# A minibinder against the RNA polymerase subunit RPABC3

RPABC3 is a subunit shared by RNA polymerases I, II and III. The target here comes from Ochrophyta and may represent one domain of the protein.

Target sequence: MATATSARVTLFEDIFEITHLNPEGKKFDLVNRLSATGTTFECDLLLDYNCQIYSLLEGEKMTLVLASTLNLDGTPDDHTSYNPATSHNNELTLADNYEYVMHGRVFDVSYKKDGVVVIAISFGGLLCRLTGDQRHLSSVLPDMRLYVLIKKD

Starting binder, 63 residues: QRLFRQVEIIFDDGDGDDDLETLTIILRLKNGRRLVRRAVSEEPTPEMQERLTRELLEEVASQ

In silico complex, binder last:
């Protein structure tokens, strides 16, 4: 099986430098909230993640990808019957290149002055918020289901 | 951590029931083991994710 260069359906990708962990304290031992700044597109990121099973520290850099499908050929996931165990067991997916993956839903896209957009994504109550230039974030739409994929650099 | 190669946390609205979500946590270890926990709920919460995470970590430690 040939491994193809990925990302025909990636919605966004950048390397983020983590600037703060838990700036307002922690409510749950399971969850850290990080803030980070993108190195290419200078987007601001606020992200909740499961820190019991994945470690991120201030000063680290991470690749973060938003994608609408894990299929390497870019075909859509079946939104009504997704089965990550079946797909993951038998074929390479986009997730195979990453360390931490969450699947969730965009619940708000707010347009601000000067072409700035604020995107909010929920992963079962864990927040991902991206703020940046709408030209780089225009593929992320309200109510869209998508994946966040993270690996440390 | 050092033992984990990958973690996936999937919230999926299953196609057979309008109000239920399936939370699946998949943990792949560096030694090749793959552990899975799954729960169904009308409203997944951080507490539910914490319970599944604890069960996975206990299983890793028991081996």
């Amino acid at each position: 099986m040939a491994t193809a260069t990925s990302a025909r359906v990636t919605l966004f990708e950048d390397i983020f430098e983590i600037t703060h962990l838990n700036p307002e304290g922690k409510k749950f031992d399971l969850v850290n909230r990080l803030s980070a700044t993108g190195t290419t597109f200078e987007c601001d990121l606020l992200l909740d993640y499961n820190c019991q099973i994945y470690s991120l520290l201030e000063g680290e850099k991470m690749t973060l990808v938003l994608a609408s499908t894990l299929n390497l050929d870019g075909t859509p996931d079946d939104h009504t019957s997704y089965n990550p165990a079946t797909s993951h067991n038998n074929e390479l997916t986009l997730a195979d290149n990453y360390e931490y993956v969450m699947h969730g839903r965009v619940f708000d896209v707010s347009y601000k002055k000067d072409g700035v957009v604020v995107i909010a994504i929920s992963f079962g109550g864990l927040l991902c918020r991206l703020t940046g230039d709408q030209r780089h974030l225009s593929s992320v739409l309200p109510d869209m289901r998508l994946y966040v994929l993270i690996k440390k650099d | 951590q050092r033992l984990f190669r990958q973690v996936e946390i999937i919230f999926d609205d299953g196609d057979g029931d309008d109000d239920l979500e399936t939370l699946t946590i998949i943990l792949r270890l560096k030694n090749g083991r793959r552990l899975v926990r799954r729960a169904v709920s009308e409203e997944p919460t951080p507490e539910m994710q914490e319970r599944l995470t604890r069960e996975l970590l206990e299983e890793v430690a028991s081996q």

The site centers on the target strand running from Glu99 to Arg105. The binder's first strand pairs with it, while a binder helix lies near target Phe28, Leu30, Asn50 and Ile53. All structures and binding effects described here are computed, and none is measured.

Each variant carries binder replacements and is compared with the template, the best design up to that point.

## The binder's sheet

The first variant combines Val7 to Leu with Ile10 to Leu. Val7 pairs with the target backbone and rests against target Ile53 and Tyr100, while Ile10 touches target His103. This variant is predicted to bind much less strongly, and no reliable pose emerges. Losing β-branched side chains may destabilize the strand, although neither replacement is examined alone.

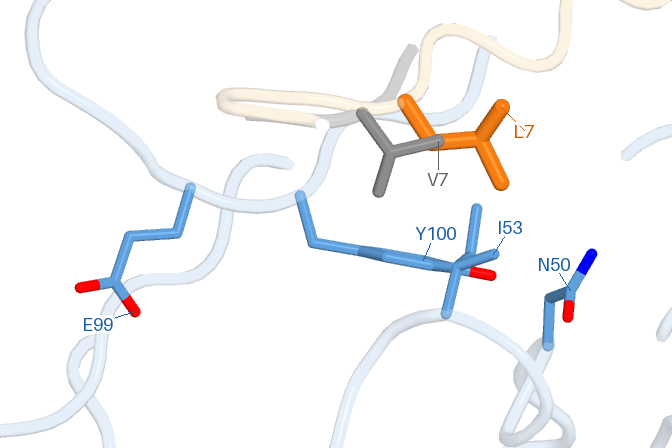
Val7 to Leu near target Asn50, Ile53, Glu99 and Tyr100, with the old side chain gray, the new one orange and target residues blue. Each close-up shows one of several predicted models, with close polar atoms joined by dashes; the text goes by what most predictions agree on, which may be fewer bonds.

Ile25 to Trp alters a second-strand residue with no consistent target contact. With Trp25 in place, the binder is predicted to fall far below the template. Its placement becomes uncertain, perhaps because the bulky indole disturbs the binder's own fold.

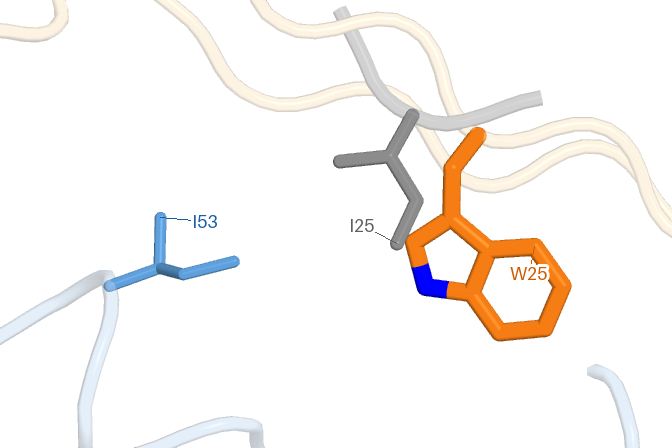
Ile25 to Trp, shown with target Ile53.

Ile9 to Val shortens a side chain lying against target Tyr100 and Met102. Introduced into the template, it loosens predicted binding. Val9 keeps the backbone pairing and the Met102 contact but no longer reaches Tyr100, and binder Phe11 loses target Phe123. The smaller residue probably underfills this hydrophobic patch.

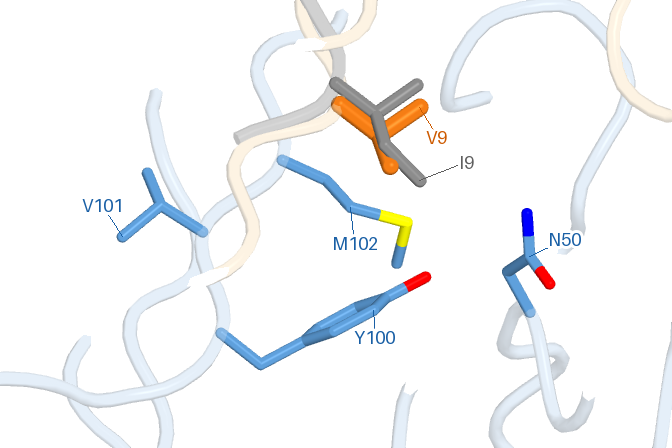
Ile9 to Val beside target Tyr100, Val101 and Met102.

## The helix and the central strand

Glu47 to Lys reverses a charge on the helix, at a residue that only grazes target Phe28. Predicted binding is preserved. Lysine makes the same marginal contact, so charge appears to matter little here. The template is unchanged.

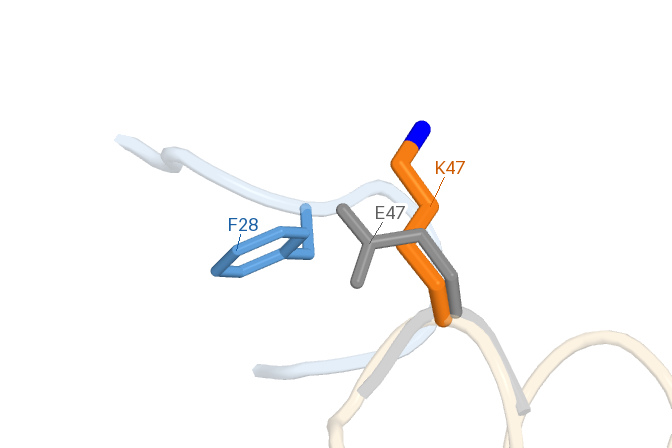
Glu47 to Lys near target Phe28.

Glu50 to Gln neutralizes a helix residue resting on target Leu30. It seems to leave predicted affinity intact and is not carried forward. Glutamine retains the contact, which plausibly depends on the aliphatic stem that both residues share.

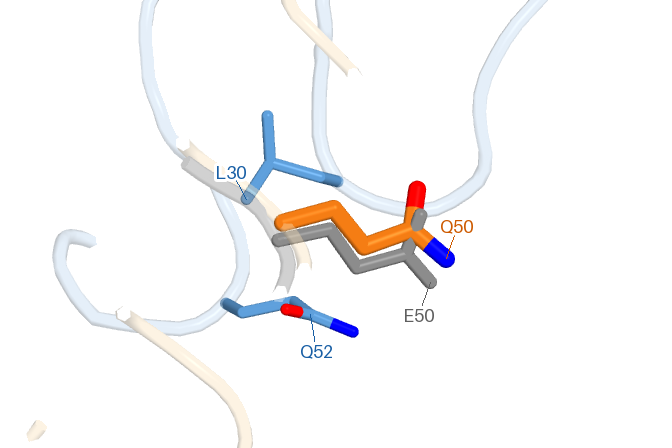
Glu50 to Gln beside target Leu30 and Gln52.

Ile9 to Asn puts a polar group against target Tyr100 and Met102. This variant is expected to bind far less strongly, and it has no dependable pose. Together with the valine result, this suggests that position 9 needs both bulk and hydrophobicity.

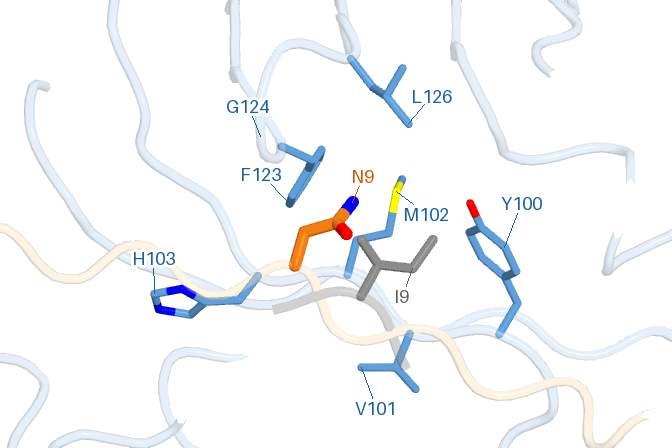
Ile9 to Asn among target residues including Tyr100, Met102 and Phe123.

Glu8 to Pro accompanies Val40 to Thr. Glu8 leans on target Val101, whereas Val40, in the third strand, has no regular target contact. With both in place, the binder is expected to underperform the template by a wide margin, and its position is unresolved. Proline lacks an amide hydrogen and could distort the pairing strand, but Thr40 may also contribute.

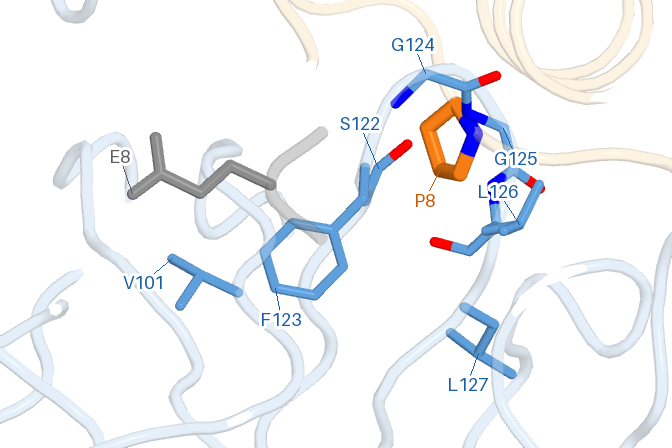
Glu8 to Pro, laid onto the earlier design's pose, with target Val101 and the Ser122 to Leu127 segment.

Ala39 to Arg is paired with Pro46 to Val. Ala39 makes no lasting target contact, and Pro46, early in the helix, touches target Phe28. Together the replacements tighten predicted binding, and this variant becomes the template. Val46 still meets Phe28, Arg39 forms no steady contact, and binder Ile26 gains a contact with target Tyr82. Valine may fit the aromatic ring better, but the credit cannot be assigned to either replacement.

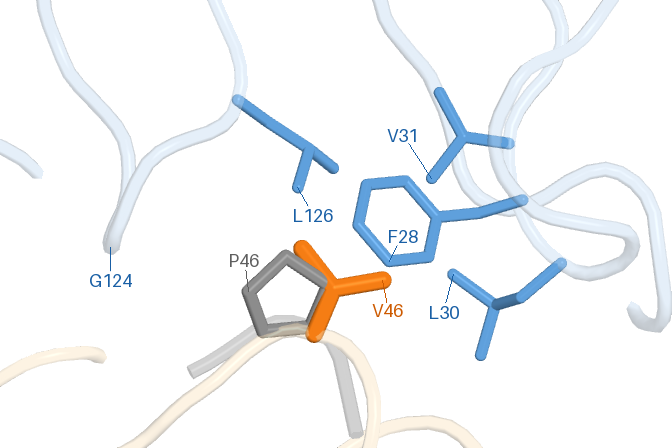
Pro46 to Val near target Phe28, Leu30 and Leu126.

## Around target Phe123 and Gly124

Gly14 to Tyr comes with Gln49 to Trp. Gly14, in a loop, brushes target Arg145, while Gln49, in the helix, touches target Leu30 and hydrogen-bonds to target Asn50. Predicted binding is diminished. Tyr14 finds no steady partner, although Trp49 contacts target Asn50, Met102 and Leu126 and bonds to the backbone of Phe123 and Gly124. Losing the glycine may outweigh these contacts, or the indole may fit poorly.

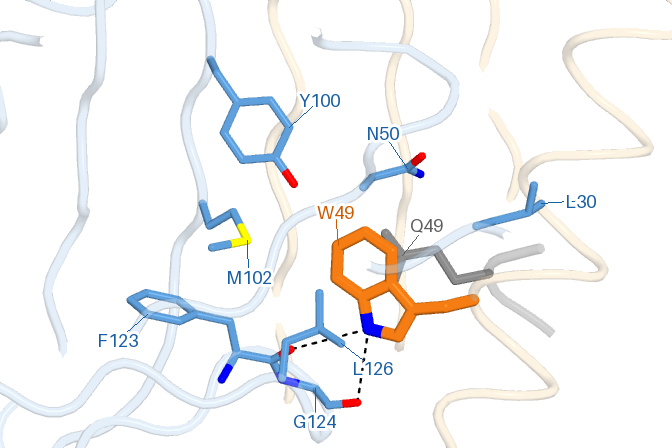
Gln49 to Trp among target Asn50, Met102, Phe123, Gly124 and Leu126.

Phe11 to Tyr adds a hydroxyl to a residue that pairs with target His103 and lies against Phe123 and Gly124. It seems to leave computed affinity intact, and the template stays. Every contact persists, suggesting that either ring serves.

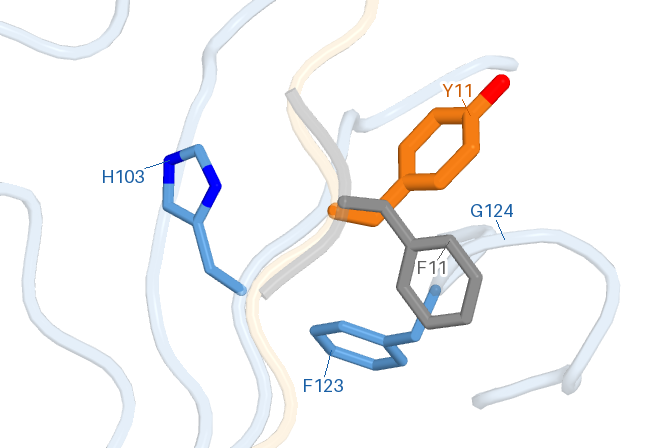
Phe11 to Tyr beside target His103, Phe123 and Gly124.

Pro44 to Ile changes the loop before the helix, where proline has no sustained target contact. This variant is predicted to bind more strongly and becomes the template. Ile44 just reaches target Gly124. So slight a contact hardly explains the gain, which may also reflect a change in loop geometry.

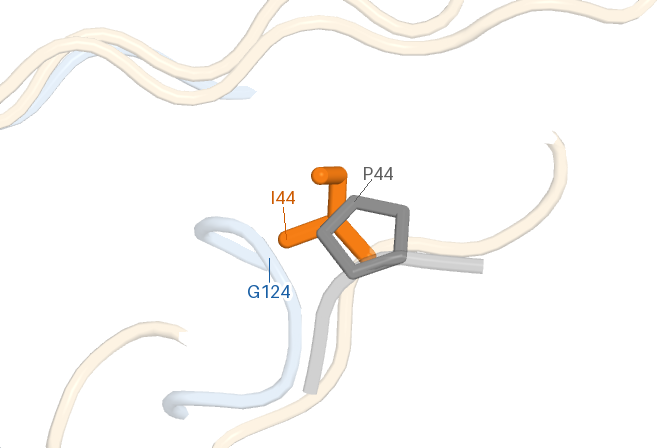
Pro44 to Ile near target Gly124.

Ile26 to Met is combined with Ile44 to Gln. In the template, Ile26 rests on target Pro84 and Ile44 skims target Gly124. With these replacements, the binder is predicted to fall well short of the template. Met26 keeps Pro84, but Gln44 has no steady contact, and the salt bridge from binder Asp12 to target Arg145 disappears. A polar residue at 44 or a flexible one at 26 could be responsible.

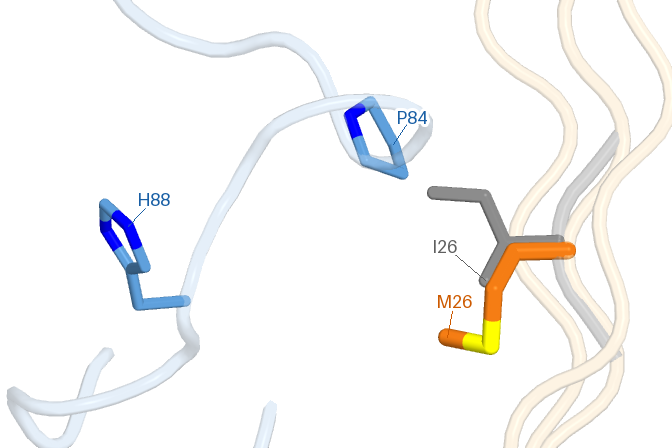
Ile26 to Met near target Pro84 and His88.

## The rim of the interface

Glu8 to Ile replaces a side chain that touches target Val101 and, in this template, hydrogen-bonds to target Tyr82. It preserves predicted binding and is not adopted. Ile8 keeps only the Val101 contact, so the hydrogen bond appears dispensable.

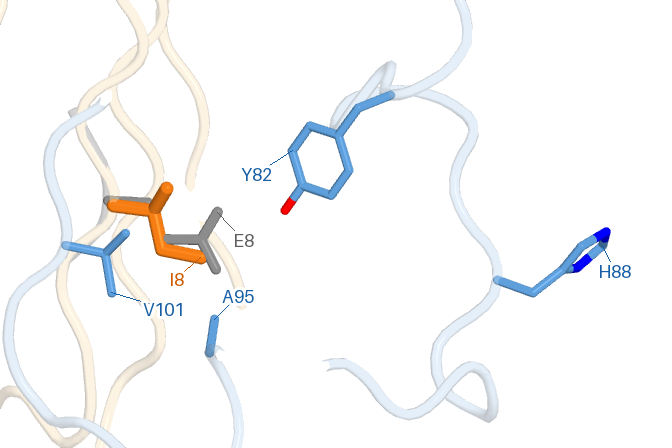
Glu8 to Ile near target Tyr82 and Val101.

Leu57 to Val shortens a helix residue lying on target Ile53. Modelled binding is essentially unchanged, and leucine stays. Val57 touches target Gln52 instead, suggesting that this edge accepts either arrangement.

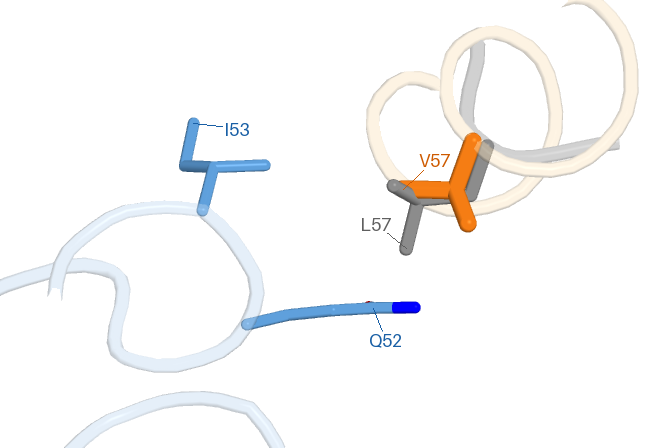
Leu57 to Val beside target Gln52 and Ile53.

Asp13 to Pro replaces a loop residue that forms salt bridges with target Arg105 and Arg145. It seems to enhance predicted affinity, and the variant becomes the template. Pro13 gives up the salt bridges but still lies against Arg105. Binder Ile44 settles onto target Gly124, and binder Gln49 trades target Leu30 and Asn50 for hydrogen bonds to the backbone of Phe123 and Gly124. Proline may stiffen the loop enough to outweigh the lost charge pairing.

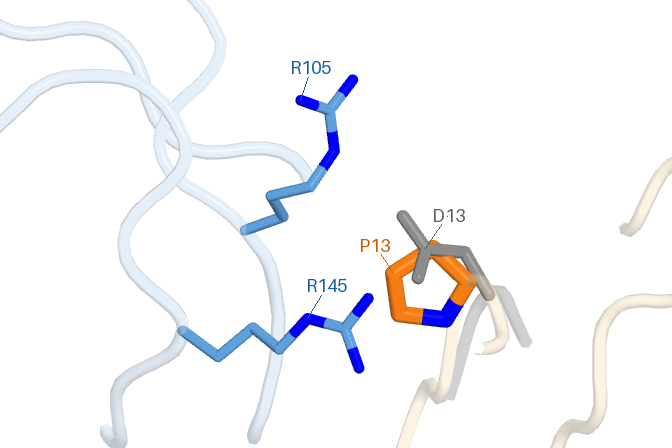
Asp13 to Pro beside target Arg105 and Arg145.

Gln6 to Glu is joined by Glu50 to Trp. Gln6 touches target Glu99 and hydrogen-bonds to the backbone of target Ala95 and Tyr98. Glu50 contacts target Phe28 and Leu30 and bonds to the Leu30 backbone. This variant is predicted to bind far less strongly. Those hydrogen bonds vanish, Glu6 keeps only Glu99, and Trp50 only Leu30. Glutamate cannot donate to backbone carbonyls as glutamine does and may repel Glu99, while tryptophan may be too large; their effects are not separated.

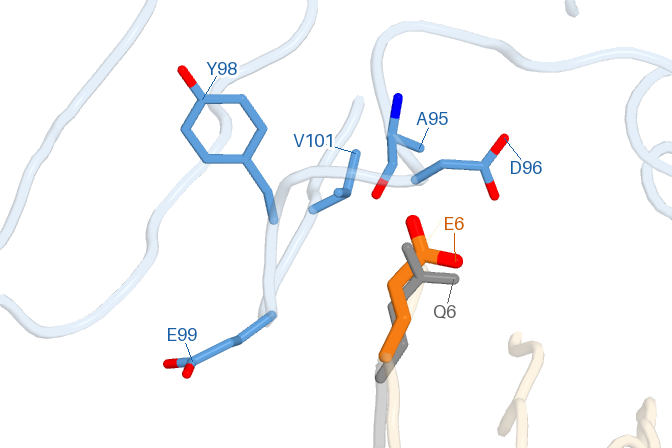
Gln6 to Glu near target Ala95, Tyr98 and Glu99.

Gly14 to Asp changes a residue whose backbone now hydrogen-bonds to target Arg145. With Asp14 in place, the binder is predicted to underperform the template. Despite its complementary charge, aspartate makes only glancing contact with Arg145, and binder Asp12 and Ile44 lose contacts with target Thr80 and Gly124, respectively. The loop may need a conformation that favors glycine, which would also fit the Tyr14 result.

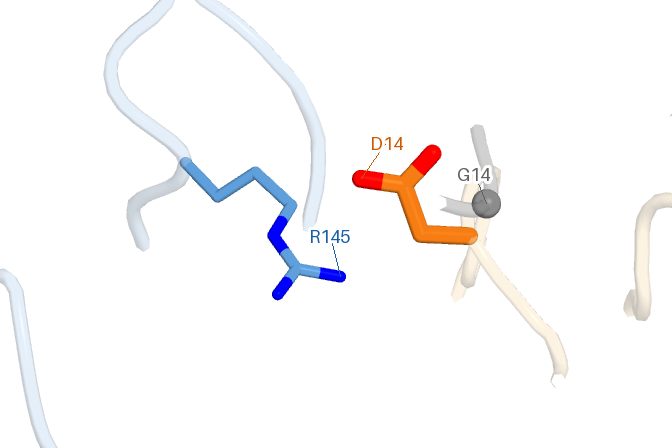
Gly14 to Asp beside target Arg145.

Phe4 to Ile alters a residue near the binder's N terminus that rests on target Ile53. It preserves predicted binding, and the template is retained. Ile4 keeps the contact, so an aromatic ring seems unnecessary.

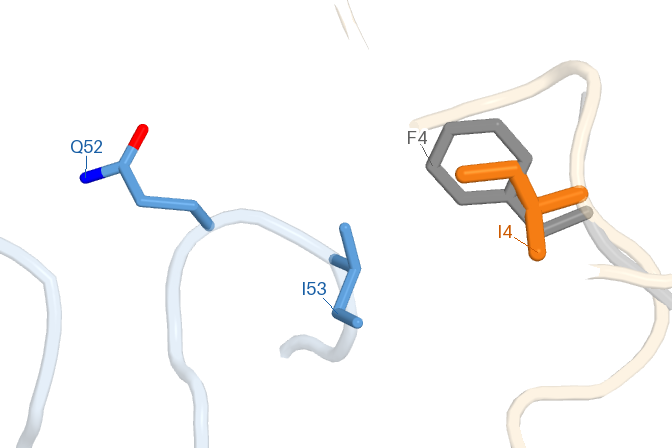
Phe4 to Ile near target Gln52 and Ile53.

## The complete interface

The best design carries Asp13 to Pro, Ala39 to Arg, Pro44 to Ile and Pro46 to Val. It is predicted to bind far better than the starting binder, with a confidently modelled interface.

Final sequence: QRLFRQVEIIFDPGDGDDDLETLTIILRLKNGRRLVRRRVSEEITVEMQERLTRELLEEVASQ

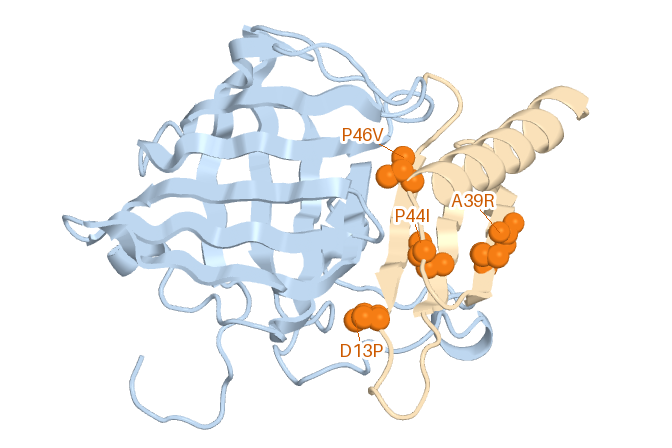
The final complex, with the target pale blue, the binder pale orange and the side chains that differ from the start as orange spheres.

The predictions favor an undistorted binder strand that pairs with target Glu99, Val101 and His103 through positions 7, 9 and 11. Isoleucine at 9 covers target Tyr100 and Met102, and either phenylalanine or tyrosine suits 11. Val7, Ile10 and Gln6 are best kept, although the evidence for each comes from paired replacements.

Around this strand, the models favor Pro13 and Gly14 beside target Arg105 and Arg145, isoleucine at 44 over target Gly124, and Val46 against target Phe28, in combination with Arg39. Gln49 and Glu50 supply hydrogen bonds to the target backbone. Positions 4, 8, 47, 50 and 57 tolerate the single replacements examined.

The predictions argue against a smaller or polar residue at 9, tryptophan at 25, aspartate at 14 and, less certainly, proline within the pairing strand. Acidic residues at 13 and 14 offer no predicted advantage despite the neighboring target arginines.